# Residue changes in a helical minibinder against a sigma-54 factor interaction domain

## The target surface

The binder covers a patch formed by several separate stretches of the target: a loop near the start of the chain, the helix that follows it, a second helix further along, and a short segment close to the end. The patch is mixed, with greasy side chains lying beside charged ones and stretches of exposed backbone. The target is the Sigma-54 factor interaction domain-containing protein from the FCB group, and domains of this family are ATPases that help sigma-54 RNA polymerase begin transcription. The structures and the verdicts on binding reported here were all computed; none was measured.

Target sequence: MGAPDSVPFTTDPMVGESPAIRAIFDLIDRVATTPATVLITGESGTGKEVVARAIHHRSANTSSPFVSINCAGIPANLLEAELFGYEKDAFTEARISKKGLLELTEGGTAFLDEIGLMPLELQAKILSVLDTRTFRWLGGTKDIRANLRFVAATNEELEKAVATGRFRQDLFYRLKFVQISLPPLREGGG

Starting binder sequence: SASARDMAKVMLVFLVLRIIFPGEKNFEQAVYEFVDFVGKTGNLEAFLRKILKKAGFSDEEIEKIIEKVKNAKSSEELIKSIKEIVENR

Predicted starting complex, target first:
């Protein structure tokens, strides 16, 4: 543990201007100039939400909504109802009609966190929204315009998820088109 | 690496903002200011001093928070330390 061959820290990363921080924000500025869907990759805790919010800030006015949607850890039907909304009686517990999160994101940014864990059935629906810019409520027949920007984030290796059938290849290539990869937090040697 | 350490500190600053500005509207405004200032300067410490002063922290409290962020060994340690400072105001 006290071995003298450890690589010491030589500077305080909080002091002064950081070229690495400026570089990532320069990339954010370039990405934000278009309405393109963005995929942010990186391990947990690498700042994916910060980057997503920065893209939103640079591409939309501050009054536009930023809606965060966690794609993991809930049943597919609940996530679907939250995303797309539902008509009264679309399923057993649907006592009233309710707008979905995508509709509430009008003119803003929908942040799809942990996209790699989105159930396959919903991946197909998200791809359809990306391609057609429309969606429907559960139990509904009306096409609703998706006037919003998607930013997706994952800590998964999506190539592996595609290879094992957990992630659609067509959605992967649609998301990969504009990608920001965040460096891992691990310190070498230290 | 140096860039990984810088990004880790970005995340720690982000956690501080979550604690200082717990309401969603105030948090969104703080993130807006973070992106603007840090995006232009790359200077996390200057941002923290600015935003904490605006939030009403004393110079002594600001120095304590800056030192906790600089020396944090984990996000859990930082969260506990910052909450203690906020609760003792």

On the target, the first loop supplies Pro13, Met14, Gly16, Glu17 and Ser18, and the next helix presents Ala20, Ile21, Ile24 and Phe25. The second helix carries Glu49, Val50, Arg53 and His57, with the glycine-rich turn of Gly45, Thr46 and Gly47 just before it. Pro183, Leu185 and Glu187 lie near the end of the chain.

The binder is an 89-residue minibinder with four helices. In the starting model, helix 1 ran across most of the patch, helix 2 lay along the target's second helix, and helices 3 and 4 met the first loop. This design was the first baseline.

## The start of helix 1 and the helix 4 contact

The first variant carried S3I and K70R. Ser3, near the start of the binder's helix 1, came close to the target's Ala20 and Pro183 without firm contact. Lys70, on helix 4, lay against the target's Met14. With S3I and K70R, the overall complex was predicted to be more tightly bound, and this variant became the baseline. Ile3 now packed against Ile24 and Pro183, while the Arg70 side chain kept its contact with Met14 and added a hydrogen bond to that residue's backbone. A greasy side chain facing greasy neighbours, and an extra polar contact, may both have helped, but the two mutations were not separated.

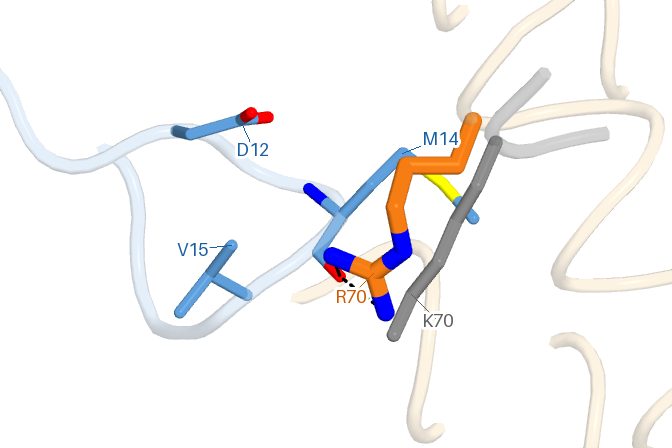
Close-up of K70R, with the old side chain in gray, the new one in orange and the target's Asp12, Met14 and Val15 in blue. These views use one predicted model apiece and draw its polar contacts as dashes; the text follows the consensus of the predictions, so the two can differ.

## The loop before helix 3

The next variant carried N43F. Asn43 sits in the binder loop leading into helix 3, where it touched the target's Gly16 and Glu17. Carrying N43F, the binder was probably weaker than the baseline, according to the prediction, and the baseline stood. Phe43 touched the same two residues, so the contacts alone do not explain the loss. One possibility is that a large, greasy ring gains little beside a glycine and a charged glutamate.

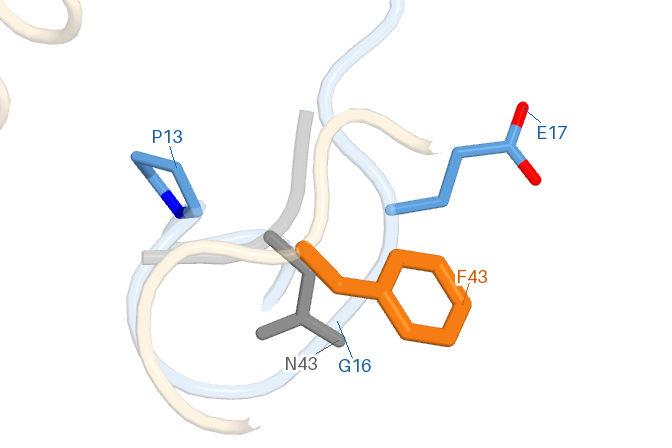
Close-up of N43F beside the target's Pro13, Gly16 and Glu17.

## Helix 1 and helix 2 along the target's second helix

A variant with F14L and E28T followed. Phe14, on helix 1, packed against the target's Val50, and Glu28, on helix 2, formed a salt bridge with the target's Arg53. With F14L and E28T, the association of this binder with the target was predicted to deteriorate, and the mutations were not kept. Leu14 still reached Val50, but Thr28 only came near Arg53. Elsewhere, the binder's Arg5 gained a hydrogen bond to the backbone of Thr11, and its Asp36 gained one with His57. Threonine has no charge to pair with arginine, so the lost salt bridge is a plausible cause, though the smaller residue at position 14 may have contributed.

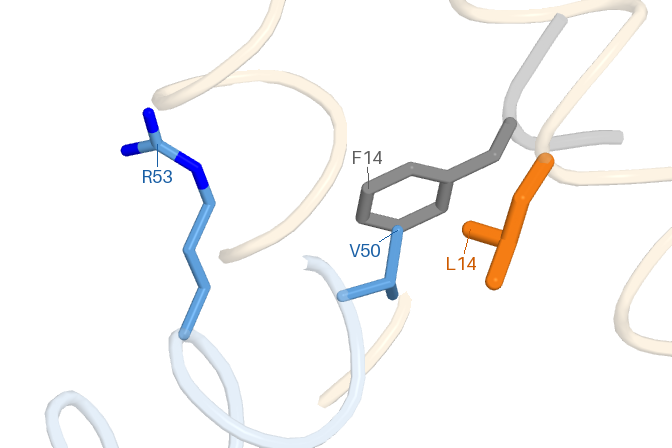
Close-up of F14L beside the target's Val50 and Arg53.

K9E and D36S were then tried together. Lys9, on helix 1, packed against the target's Pro13, while Asp36, on helix 2, came close to His57. With K9E and D36S, the overall complex was predicted to be more loosely bound, so the baseline did not change. Neither Glu9 nor Ser36 held a lasting contact with the target. Glutamate is shorter than lysine and has less greasy chain to lay over a proline, which may account for part of the loss; the share due to Ser36 is unknown.

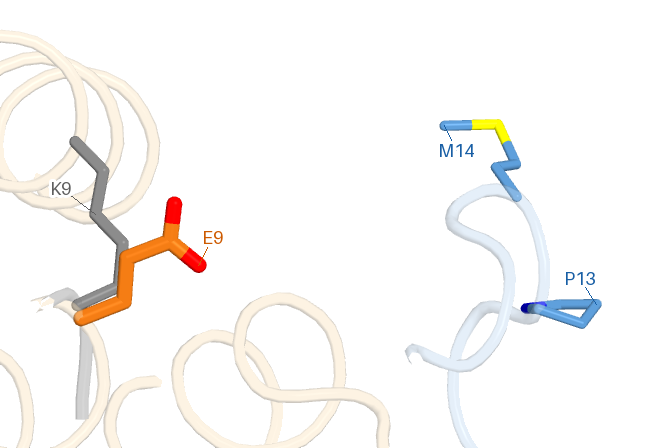
Close-up of K9E beside the target's Pro13 and Met14.

## Helix 1 near the end of the target chain

The variant after that carried A8Y alone. Ala8, on helix 1, made a small contact with the target's Leu185. Carrying A8Y, the binder was probably stronger than the baseline, the prediction suggested, and it became the new baseline. Tyr8 packed against the same leucine. This came despite the loss of some contacts between the binder's Met7 and Met11 and the target's Thr46 and Gly47. The likely reason is size: tyrosine offers Leu185 far more surface than alanine does.

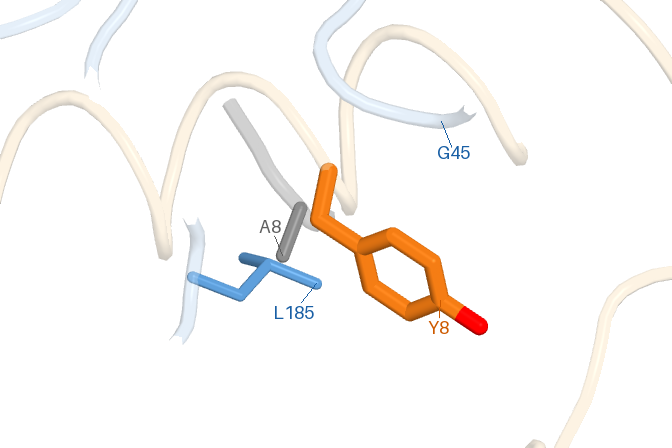
Close-up of A8Y beside the target's Gly45 and Leu185.

## The binder's first residue and helix 3

S1G and L44F came next. Ser1, at the start of the binder, shared a backbone-to-backbone hydrogen bond with the target's Glu187. Leu44, at the start of helix 3, shared another with Pro13, and its side chain packed against Pro13, Met14 and Ile21. With S1G and L44F, the association was predicted to deteriorate badly, and the baseline was retained. Gly1 merely came near Glu187 and Gly188. Phe44 reached Met14, Ser18 and Ile21 but lost both kinds of contact with Pro13, and the binder's Asp6 and Val10 also lost packing nearby. The larger ring may fit poorly in the space leucine had filled, although S1G could share the blame.

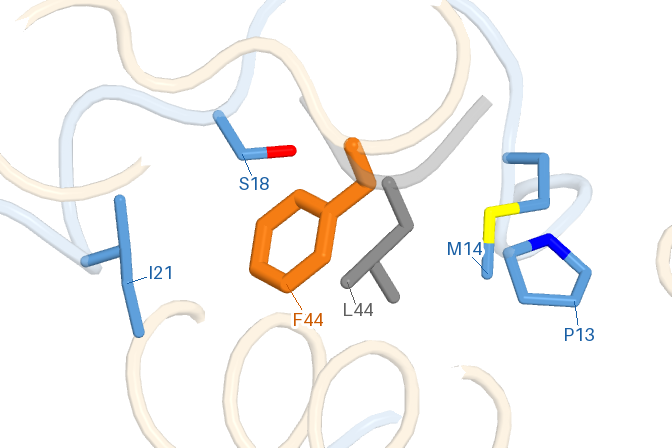
Close-up of L44F beside the target's Pro13, Met14, Ser18 and Ile21.

## Charged positions on helix 1

The following variant carried R5F and R18L. Arg5 was near the target's Thr11 but had no firm contact. Arg18, further along helix 1, formed a salt bridge with the target's Glu49, though it also lay close to the like-charged Arg53. With R5F and R18L, the overall complex was predicted to be far more loosely bound, and neither mutation was carried forward. The model did not settle on a trustworthy placement, so no new contacts can be described. Leucine cannot pair with Glu49, which may be part of the reason, but the effects of the two mutations cannot be told apart.

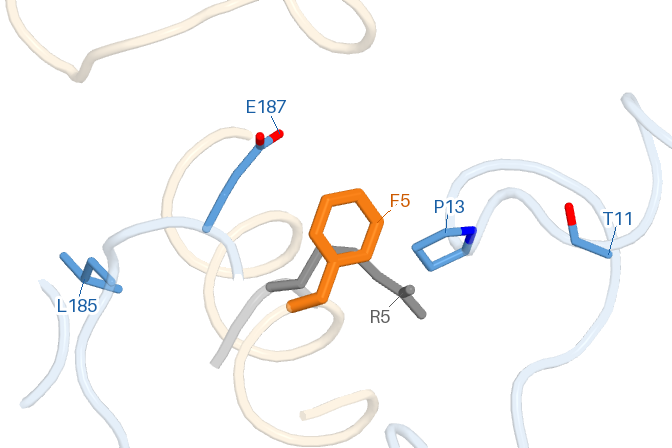
Close-up of R5F beside the target's Thr11, Pro13, Leu185 and Glu187.

## The end of helix 2 and the middle of helix 3

K40E and L48R were paired in the next variant. Lys40, on helix 2, lay near the target's Arg22, and Leu48, on helix 3, lay near Met14. Carrying K40E and L48R, the binder was probably much weaker than the baseline, by the same kind of prediction, and the baseline held its place. The whole binder shifted on the target. Glu40 found no stable partner, and Arg48 only approached Glu17. Ile3 lost Pro183, Asp6 lost its contacts with Pro13 and Ser18, and the binder's Glu24 ended up near the like-charged Glu49. Replacing a greasy leucine with a charged arginine beside Met14 may have disturbed the fit, but the pairing leaves this open.

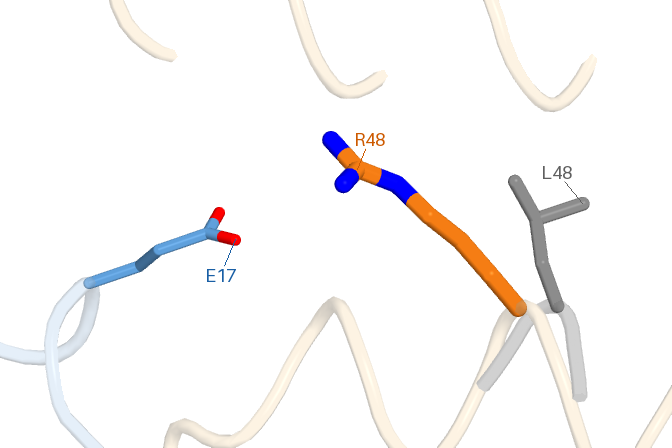
Close-up of L48R beside the target's Glu17, with the old binder laid onto the new pose.

## Helix 1 at Pro183, with the loop again

A4I and N43K were tried together. Ala4, on helix 1, packed against the target's Pro183, and Asn43 touched Gly16 and Glu17. With A4I and N43K, the association was predicted to deteriorate sharply, and the baseline was unchanged. Ile4 still met Pro183, but the neighbouring Ile3 no longer did. Lys43 kept Glu17 and lost Gly16, and Arg70 lost its hydrogen bond to the backbone of Met14. The bulkier Ile4 may have crowded out Ile3, since both positions face the same proline.

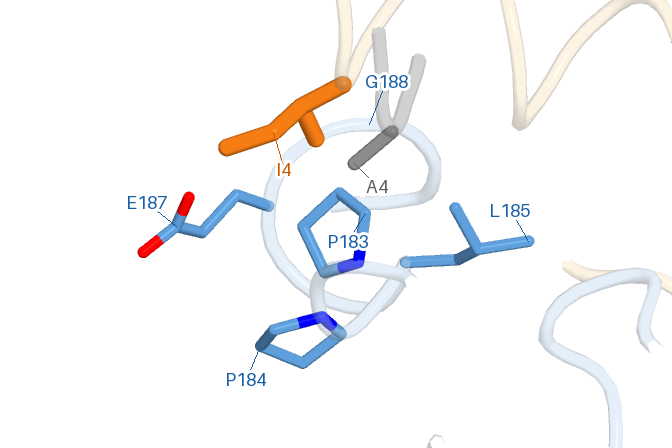
Close-up of A4I beside the target's Pro183, Pro184, Leu185, Glu187 and Gly188.

## The middle of helix 1

D6E was tested alone. Asp6 packed against the target's Pro13, Ala20 and Ile21 and formed a hydrogen bond with Ser18. With D6E, the overall complex was predicted to be more loosely bound, and aspartate stayed in the baseline. Glu6 kept the hydrogen bond and the contacts with Ala20 and Ile21 but lost Pro13. The charge is the same, so the extra length of glutamate is the likeliest cause.

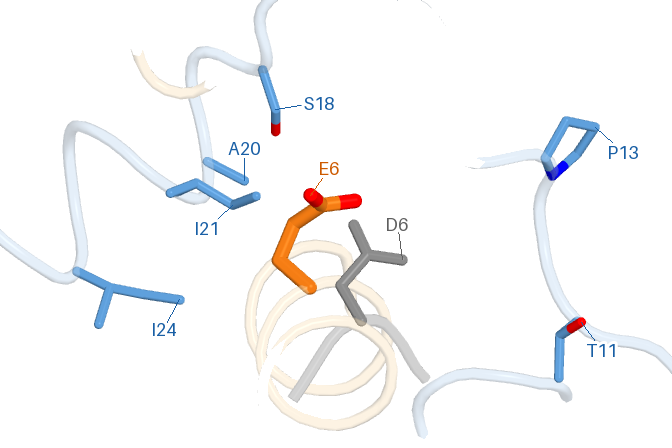
Close-up of D6E beside the target's Thr11, Pro13, Ser18, Ala20, Ile21 and Ile24.

M11V and D36Q made up the next variant. Met11, on helix 1, packed against the target's Gly45, while Asp36, on helix 2, had no stable partner. Carrying M11V and D36Q, the binder was probably stronger than the baseline, as modelled, and it became the new baseline. Val11 packed against Thr46 instead of Gly45, Gln36 came near His57 and Arg58, and Lys9 regained contact with Met14. The compact valine may suit the small residues of the glycine-rich turn, but the gain cannot be assigned to either mutation.

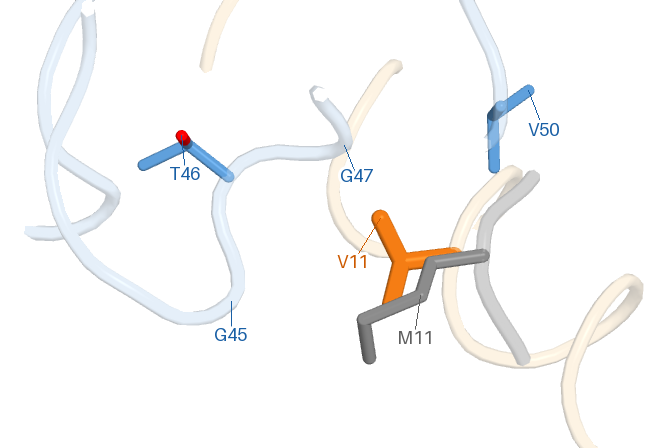
Close-up of M11V beside the target's Gly45, Thr46, Gly47 and Val50.

K9Y then returned to position 9, where Lys9 packed against the target's Pro13 and Met14. With K9Y, the association was predicted to hold at about the same level, and lysine was kept. Tyr9 met the same two residues. Both the greasy part of lysine and the ring of tyrosine can cover such a surface, which fits the even result.

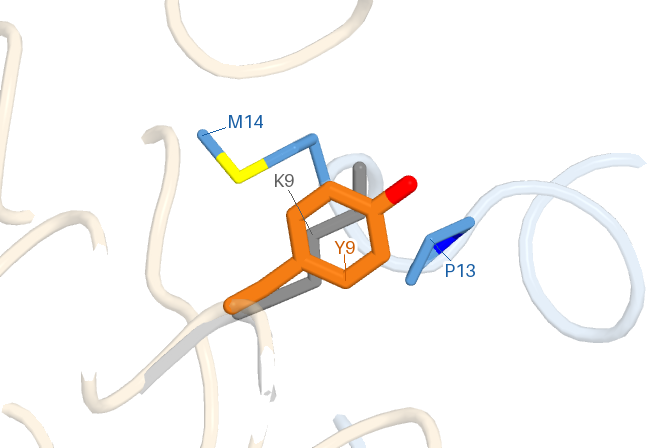
Close-up of K9Y beside the target's Pro13 and Met14.

## Helix 3 at Pro13 and Met14

N43L and L44V were made together. Asn43 touched the target's Gly16 and Glu17; Leu44 packed against Pro13, Met14 and Ile21 and shared the backbone hydrogen bond with Pro13. With N43L and L44V, the overall complex was predicted to be far more loosely bound, and the baseline remained in place. Leu43 kept its partners, but Val44 retained only Met14. A new salt bridge between the binder's Glu24 and Arg53 did not make up for this. Valine is smaller than leucine and probably could not fill the same space, though N43L may also have done harm.

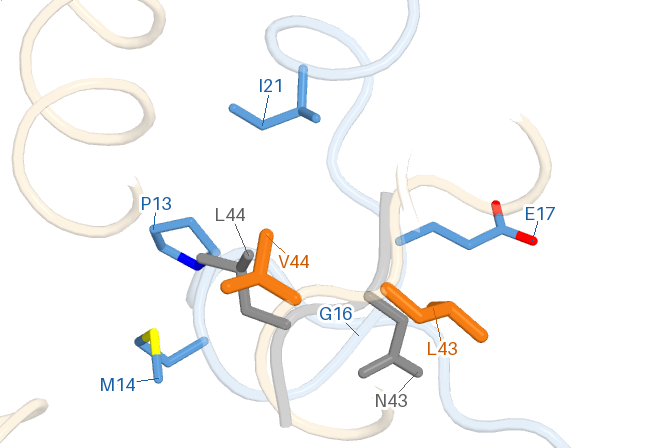
Close-up of L44V and N43L beside the target's Pro13, Met14, Gly16, Glu17 and Ile21.

L44K changed the same helix 3 residue on its own, so the contacts at stake were again those with Pro13, Met14 and Ile21. Carrying L44K, the binder was probably far weaker than the baseline, the computation indicated, and leucine was kept. The Lys44 side chain made a hydrogen bond to the backbone of Pro13 and still packed against Met14, but contact with Ile21 was gone. Arg70 gained a salt bridge with Asp12, yet the prediction still fell. A charged side chain is a poor replacement for leucine against greasy neighbours.

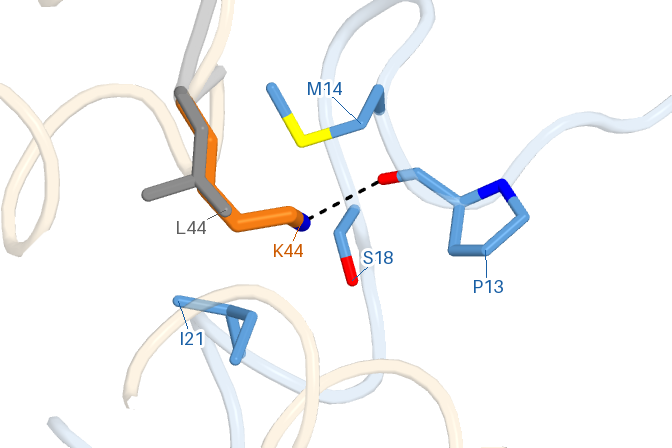
Close-up of L44K beside the target's Pro13, Met14, Ser18 and Ile21.

## Helix 1 at Ile24 and Pro183

I3T and K9H formed one further variant. Ile3 packed against the target's Ile24 and Pro183, and Lys9 against Pro13 and Met14. With I3T and K9H, the association was again predicted to hold, neither better nor worse, and the baseline was left as it was. Thr3 only came near Ala20 and Pro183, while His9 kept both of lysine's partners. Arg70 gained a salt bridge with Asp12, whereas Leu44 and Glu45 lost backbone hydrogen bonds with Pro13. These gains and losses may have offset each other.

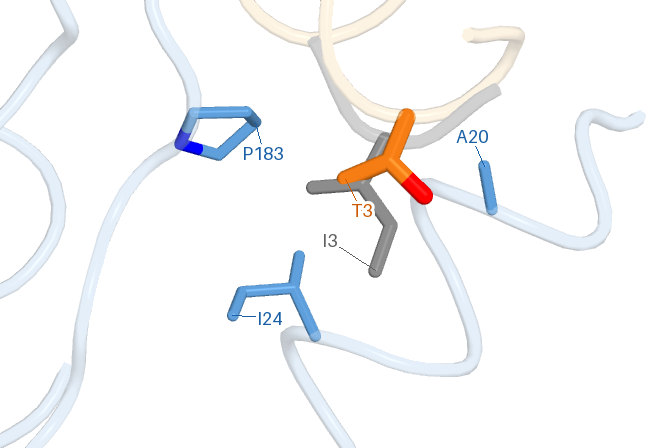
Close-up of I3T beside the target's Ala20, Ile24 and Pro183.

## The final complex

The best design overall was therefore the last baseline, which carried S3I, K70R, A8Y, M11V and D36Q. It was predicted to bind far better than the starting design, and its modelled interface was a confident one.

Final binder sequence: SAIARDMYKVVLVFLVLRIIFPGEKNFEQAVYEFVQFVGKTGNLEAFLRKILKKAGFSDEEIEKIIEKVRNAKSSEELIKSIKEIVENR

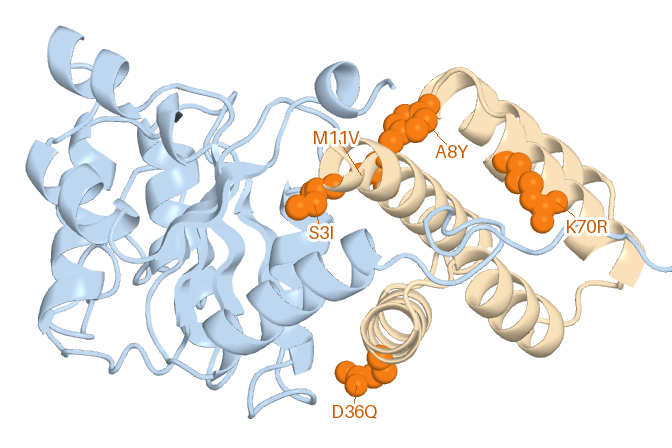
The whole final complex, with the target in pale blue, the binder in pale orange and the side chains that differ from the start shown as orange spheres.

## What this target wants from a binder

The predictions favor a leucine at position 44, set against the target's Pro13, Met14 and Ile21. Lysine alone was much worse there, and phenylalanine and valine also fared badly, though each came with a second mutation. At position 8, a large aromatic residue is favored over alanine against Leu185. At position 6, aspartate is favored over the longer glutamate near Ser18 and Pro13.

Position 9 seems more tolerant. Tyrosine matched lysine, and histidine did so alongside I3T, so a side chain able to cover Pro13 and Met14 appears to be enough; glutamate lost ground, but in a pair. In the loop, asparagine 43 is favored over phenylalanine, and neither lysine nor leucine appeared in a successful variant.

Other lessons are less certain. Isoleucine 3, arginine 70, valine 11 and glutamine 36 all arrived in favorable pairs, and losing isoleucine 3 alongside K9H cost nothing overall. Keeping Arg18 opposite Glu49 and Glu28 opposite Arg53 is prudent, as variants lacking either charge fared worse, but neither was tested alone. What to avoid, on these predictions, is placing charge in the greasy pocket around Leu44, or assuming that a bulkier side chain helps wherever it still touches the target.